Nanobody variants against the toxin RelE

The target was the addiction module toxin RelE from Candidatus Roizmanbacteria.

Target sequence: MRTLVFTEKALKDLQKLDKLAKRRIIKTLHQFRLDDQEALPLTGSWKNWYKLRVGNYRILLTKERNNIWIVGYLRHRKEVYKKK

Starting nanobody, numbered sequentially rather than by an antibody scheme: QLQLQESGPGLVKPSETLSLTCTVSGGSINSKYVLDSWIRQPPGKGLEWIGHIYDGRSTDYNPSLKNRVTISVDTSKNQFSLKLSSVTAADTAVYYCARWEFSPPSTYSRGQGTLVTVSS

This is the structural model for those sequences.
Amino acid sequence: MRTLVFTEKALKDLQKLDKLAKRRIIKTLHQFRLDDQEALPLTGSWKNWYKLRVGNYRILLTKERNNIWIVGYLRHRKEVYKKK
Amino acid sequence: QLQLQESGPGLVKPSETLSLTCTVSGGSINSKYVLDSWIRQPPGKGLEWIGHIYDGRSTDYNPSLKNRVTISVDTSKNQFSLKLSSVTAADTAVYYCARWEFSPPSTYSRGQGTLVTVSS
């Protein structure tokens, strides 16, 4: 199993989402935590970051060490590559 | 501190309904930013997600089990429960309840687990 740690920013991002988007994002994060989902690596200025796709949203994660992952941002797909 | 404890029958007959309860202590079933889950581990196999409830309100189930799974909450007893209908020998497993709290520092708590055997 993976260990997921939310940043304060990611928690605030979650709070802003509508009920359906929250539900789908939480389900995807739970599957990722249980090794049932894989994250795709990002490139460029987002090197060492990963994304999980959830409808029109993206969960942005970075791997800290071993099985520890930081959930940094929850963004709409149009806004993924905006400034950190 | 937060503790989770599974309870229920350890032996269930085929075609009947498996019923388990998770008692939460040291925290509220109605807490925000929490995911309360049922997971299981069949003998010699990995962990399988059964379903969860988000913030004590919104349920989601494993698609492979969703026609047989119900997760419910009893707020007065600070408990959440699993019902898995029409069981077969394939449902023999150690069943765990777990809570994932998202608020930093983000913590995961799991019960000790309870073995449920489906047998005639």
């Amino acid at each position: 199993m993976r260990t997921l740690v939310f940043t304060e920013k990611a928690l605030k991002d979650l709070q802003k989402l509508d009920k359906l988007a929250k539900r789908r994002i939480i389900k995807t994060l739970h599957q990722f935590r249980l090794d049932d989902q894989e994250a795709l690596p990002l490139t460029g200025s987002w090197k060492n970051w990963y994304k999980l796709r959830v409808g029109n949203y993206r969960i942005l994660l970075t791997k800290e060490r071993n099985n520890i992952w930081i959930v940094g941002y929850l963004r709409h797909r149009k806004e993924v590559y905006k400034k950190k | 501190q937060l503790q989770l404890q599974e309870s229920g029958p350890g032996l269930v007959k085929p075609s009947e309904t498996l019923s388990l309860t998770c008692t939460v202590s040291g925290g509220s079933i109605n807490s925000k930013y929490v995911l309360d889950s049922w997971i299981r581990q069949p003998p010699g196999k990995g962990l399988e997600w059964i379903g969860h409830i988000y913030d004590g309100r919104s349920t989601d189930y494993n698609p492979s089990l969703k026609n047989r799974v119900t997760i419910s909450v009893d707020t007065s007893k600070n408990q959440f429960s699993l019902k898995l209908s029409s069981v077969t020998a394939a449902d023999t497993a150690v069943y765990y309840c777990a809570r994932w709290e998202f608020s930093p520092p983000s913590t995961y708590s799991r019960g000790q687990g309870t073995l449920v055997t489906v047998s005639s």

All structures and binding changes described here were computed by a model, not measured.

1. The first round combined Y33H in CDR1 with W100I in CDR3. Y33 had touched target L11 and hydrogen-bonded to target Q15, while W100 had rested against target L4, F6, L29 and R33. The variant was a far poorer predicted binder than the starting design. It could not be placed reliably on the target, and the loss could not be assigned to either mutation alone.

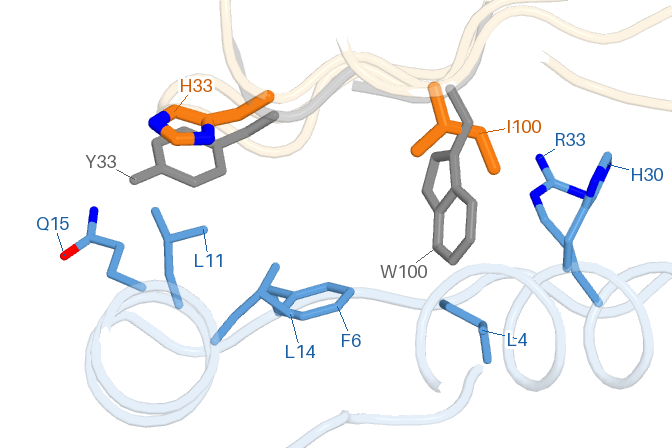
Y33H and W100I laid onto the earlier pose near target L4, F6, L11, Q15 and R33, with old side chains gray, new ones orange and target residues blue. Dashes in these pictures mark polar contacts in a single prediction; a bond that most other predictions lack is treated as absent in the text.

2. W100D put aspartate in place of the tryptophan that lay against target L4, F6, L29 and R33. The mutation was computed to be unfavorable. No dependable pose emerged, but a small charged group probably suited this largely nonpolar patch poorly, even with an arginine nearby.

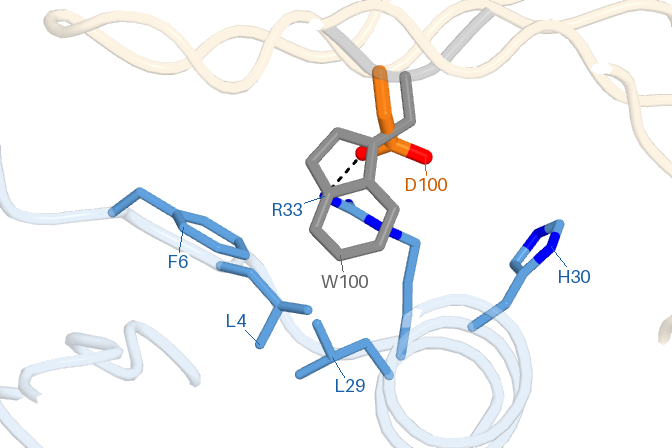
W100D beside target L4, F6, L29, H30 and R33.

3. D60W replaced a CDR2 aspartate that had formed a salt bridge with target R23 and touched target K27. The modelled interface deteriorated sharply, leaving the pose uncertain. Losing the negative charge beside these basic residues was a plausible cause, as was the added bulk.

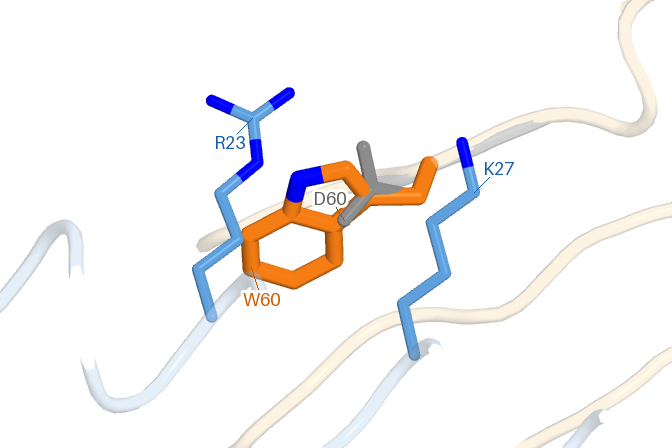
D60W laid onto the earlier pose, with target R23 and K27.

4. Y108N exchanged a CDR3 tyrosine that leaned on target R33 for a small amide. Predicted binding was essentially unchanged, and the starting design remained the incumbent. N108 hydrogen-bonded to target R33 and binder W100 to the backbone of target L4, while binder H52 and D60 lost packing against target H30 and K27, respectively. These gains and losses may have cancelled.

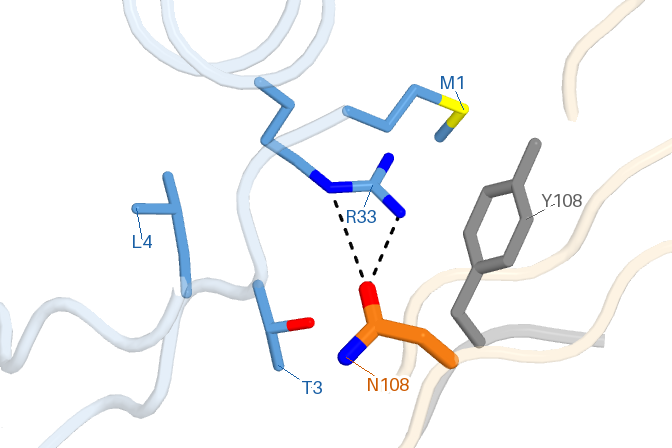
Y108N with target M1, T3, L4 and R33.

5. W100L offered an aliphatic side chain to target L4, F6, L29 and R33, the tryptophan's neighbors. It was predicted to diminish binding greatly. The new contacts could not be established, but hydrophobicity alone seemed insufficient to replace the broad indole ring.

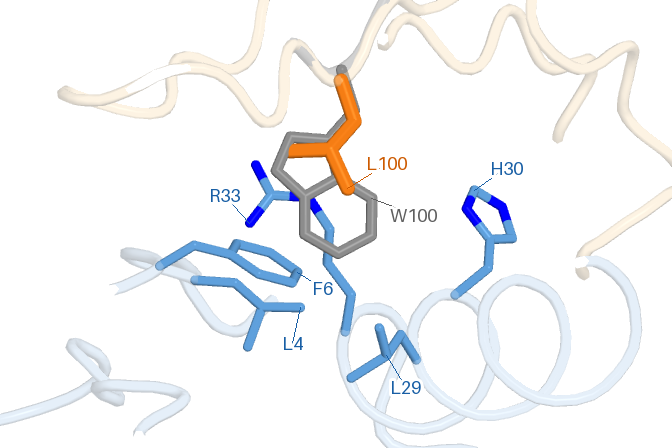
W100L among target L4, F6, L29, H30 and R33.

6. P105V altered a CDR3 proline that had only grazed V5, on a target strand. The modelled interface improved markedly, and this variant became the incumbent. V105 settled against target V5 and the pose shifted. Binder W49 gained contact with target R23, binder Y54 reached target L14, and the backbone of binder T59 hydrogen-bonded to target K19. Binder Y33 lost its hydrogen bond to target Q15, and binder L35 and L47 left target H30 and M1, respectively. Valine favors an extended backbone, which may have helped the loop lie along the strand.

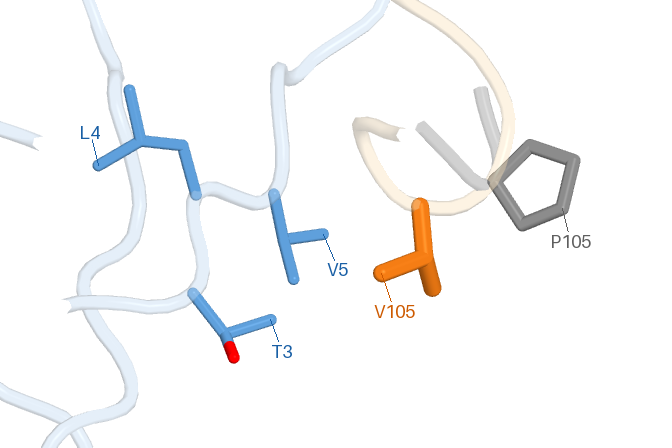
P105V alongside target T3, L4 and V5.

7. S103R and P104G were made together in CDR3, where the serine had brushed target L11 and the proline had skimmed target V5 and F6. The pair was computed to be favorable and was carried forward. R103 formed a salt bridge with target E8 and lay against target L11, while G104 made a main-chain hydrogen bond with the backbone of target F6. Binder S106 lost its packing against target L4. Charge pairing, backbone pairing or both could have supplied the gain.

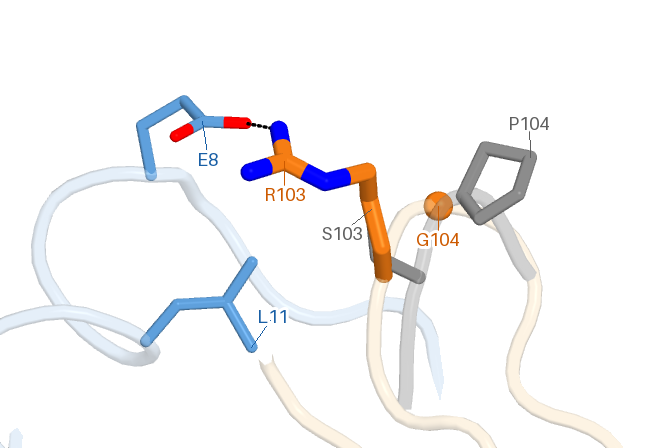
S103R and P104G with target E8 and L11.

8. G104Y added a large ring to the glycine that was paired with the backbone of target F6. This made a much poorer predicted binder than the incumbent, with no trustworthy placement. Close approach to the strand may have required glycine's small size or conformational freedom.

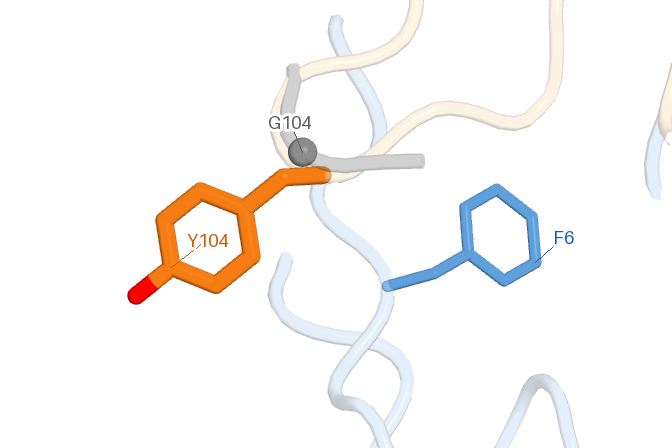
G104Y next to target F6.

9. F102L and S106G both shrank CDR3 side chains. F102 had contacted target F6 and L14; S106 had touched target F6 and hydrogen-bonded to the backbone of target L4 through both its main chain and its hydroxyl. Together they were computed to be strongly unfavorable. The pose was unresolved, so lost aromatic contact, the missing hydroxyl and a looser loop all remained possible causes.

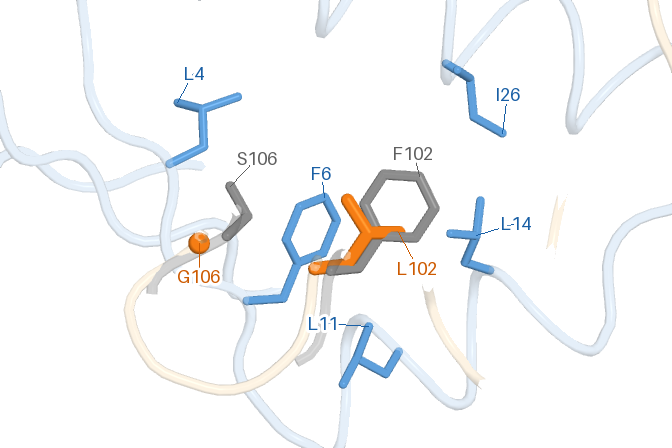
F102L and S106G near target L4, F6, L11, L14 and I26.

10. S106L alone enlarged the serine that bonded to the backbone of target L4 and sat against target F6. It was predicted to diminish binding severely, and no reliable complex was obtained. Leucine lacks a hydroxyl for that bond and may also have crowded the paired backbones.

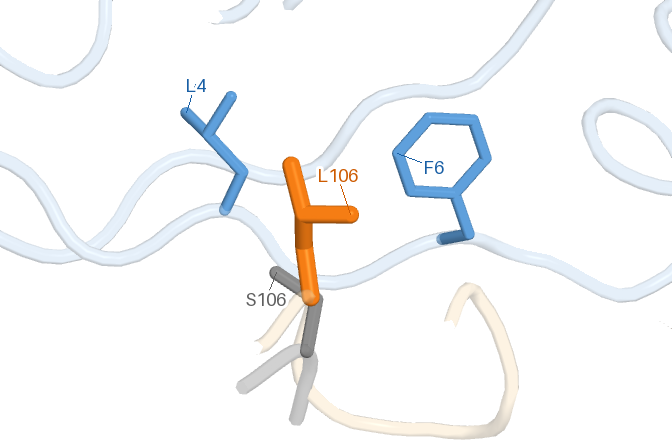
S106L beside target L4 and F6.

11. Y54F in CDR2 was combined with W100L. In the incumbent, Y54 met target L14, Q15 and K22, and W100 met target L4, I26, L29, H30 and R33. The modelled interface deteriorated greatly, with no clear pose. Round 5 made W100L a likely culprit, although this pair could not separate the effects.

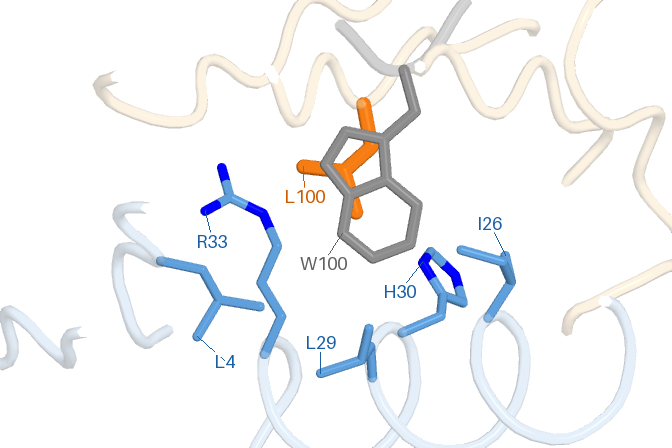
W100L with target L4, I26, L29, H30 and R33.

12. R103Y replaced the arginine that bridged to target E8 and touched target L11. The mutation was computed to be highly unfavorable. Y103 kept the contact with target L11 but could not form the salt bridge, suggesting that charge mattered here or that a rigid ring fitted less well than a flexible chain.

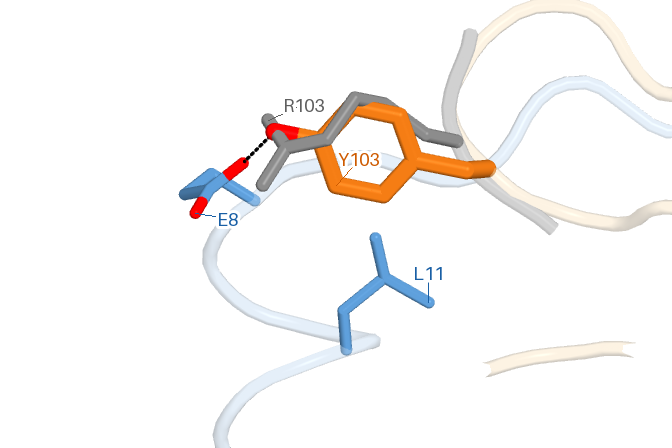
R103Y facing target E8 and L11.

13. K32T in CDR1 accompanied Y108N. K32 had made only glancing contact with target Q15, whereas Y108 now lay against target H30 and R33. The result was a far poorer predicted binder whose placement was uncertain. Y108N had been neutral in round 4, so the tyrosine may have mattered more in the shifted pose, or K32T may have carried a cost that its contacts did not explain.

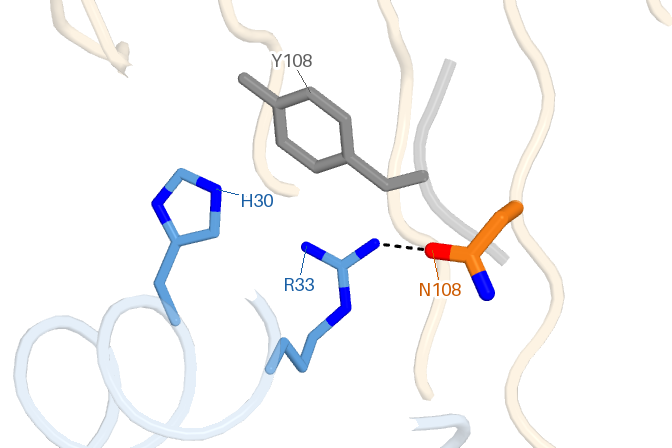
Y108N near target H30 and R33.

14. W100V put a short branched side chain where tryptophan had spanned target L4, I26, L29, H30 and R33. The modelled interface deteriorated steeply and no convincing pose remained. Valine was probably too small to reach across from strand to helix.

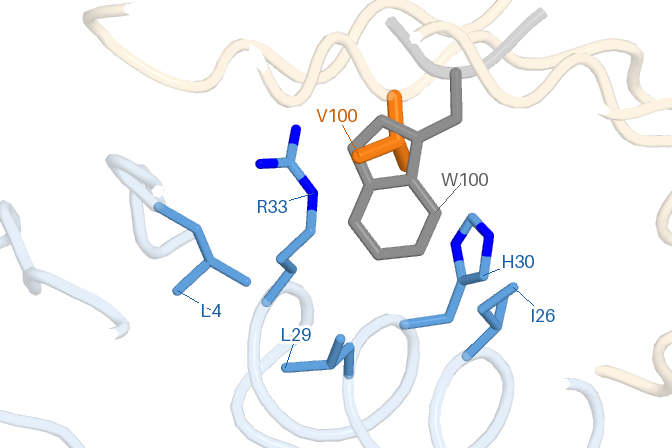
W100V amid target L4, I26, L29, H30 and R33.

15. R103N and V105A changed the arginine that engaged target E8 and L11 and the valine that rested on target V5. The combination was predicted to diminish binding substantially. Its contacts could not be read with confidence; loss of the charge, of nonpolar surface or of both might have been responsible.

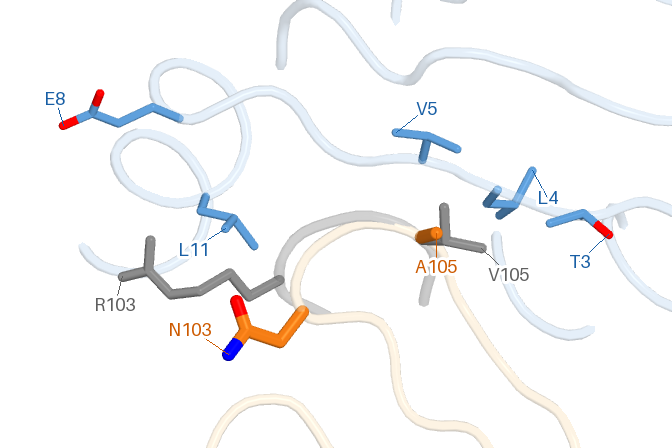
R103N and V105A with target T3, L4, V5, E8 and L11.

16. S106N substituted another polar residue for the serine beside target F6 and the backbone of target L4. It was computed to be very unfavorable, without a well-defined pose. Taken with S106L, this suggested that the site needed serine's compact shape and hydroxyl placement, beyond polarity alone.

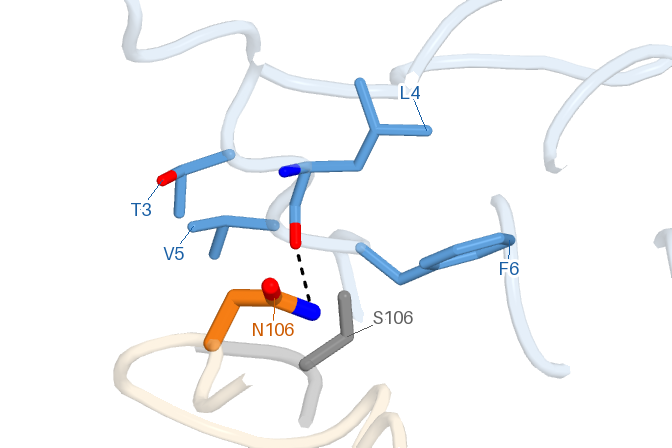
S106N along target T3, L4, V5 and F6.

17. Y54F, on its own, removed the hydroxyl from the ring touching target L14, Q15 and K22. It was predicted to boost binding and was kept. F54 touched the same residues, so its contacts did not explain the gain, though it may have avoided the cost of partly burying a hydroxyl. The result further implicated W100L in round 11.

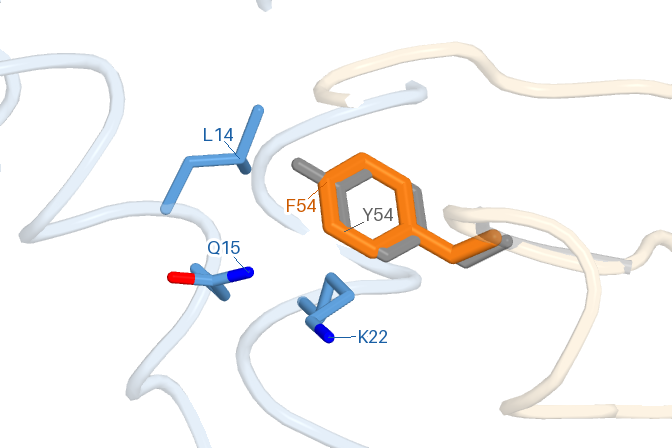
Y54F against target L14, Q15 and K22.

The best design overall carried Y54F, S103R, P104G and P105V. It was a far better predicted binder than the start, with a confidently modelled interface.

Final sequence: QLQLQESGPGLVKPSETLSLTCTVSGGSINSKYVLDSWIRQPPGKGLEWIGHIFDGRSTDYNPSLKNRVTISVDTSKNQFSLKLSSVTAADTAVYYCARWEFRGVSTYSRGQGTLVTVSS

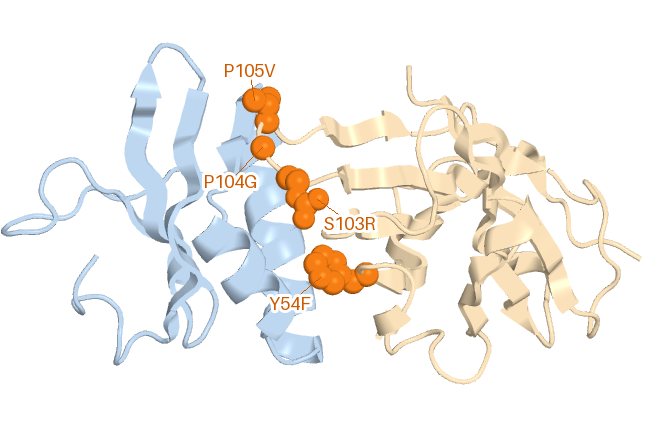
The whole final complex, with the target pale blue, the binder pale orange and the side chains that differ from the start as orange spheres.

The predictions favored a binder whose CDR3 ran along the target strand from L4 to F6, with glycine at 104 for backbone pairing, valine at 105 against target V5, and serine at 106 bonding to the backbone of target L4. They also favored arginine over tyrosine at binder 103, beside target L11, although its salt bridge to target E8 was absent from the final model.

Against the target helices, the predictions favored tryptophan at binder 100, phenylalanine over tyrosine at 54, and aspartate at 60 opposite target R23. Binder Y33, F102 and Y108 supplied further aromatic contacts, but their individual importance was not established. The changes to avoid, by these computations, were smaller side chains at binder 100, bulk at 104 or 106, and aromatic rings in place of the charges at 60 and 103.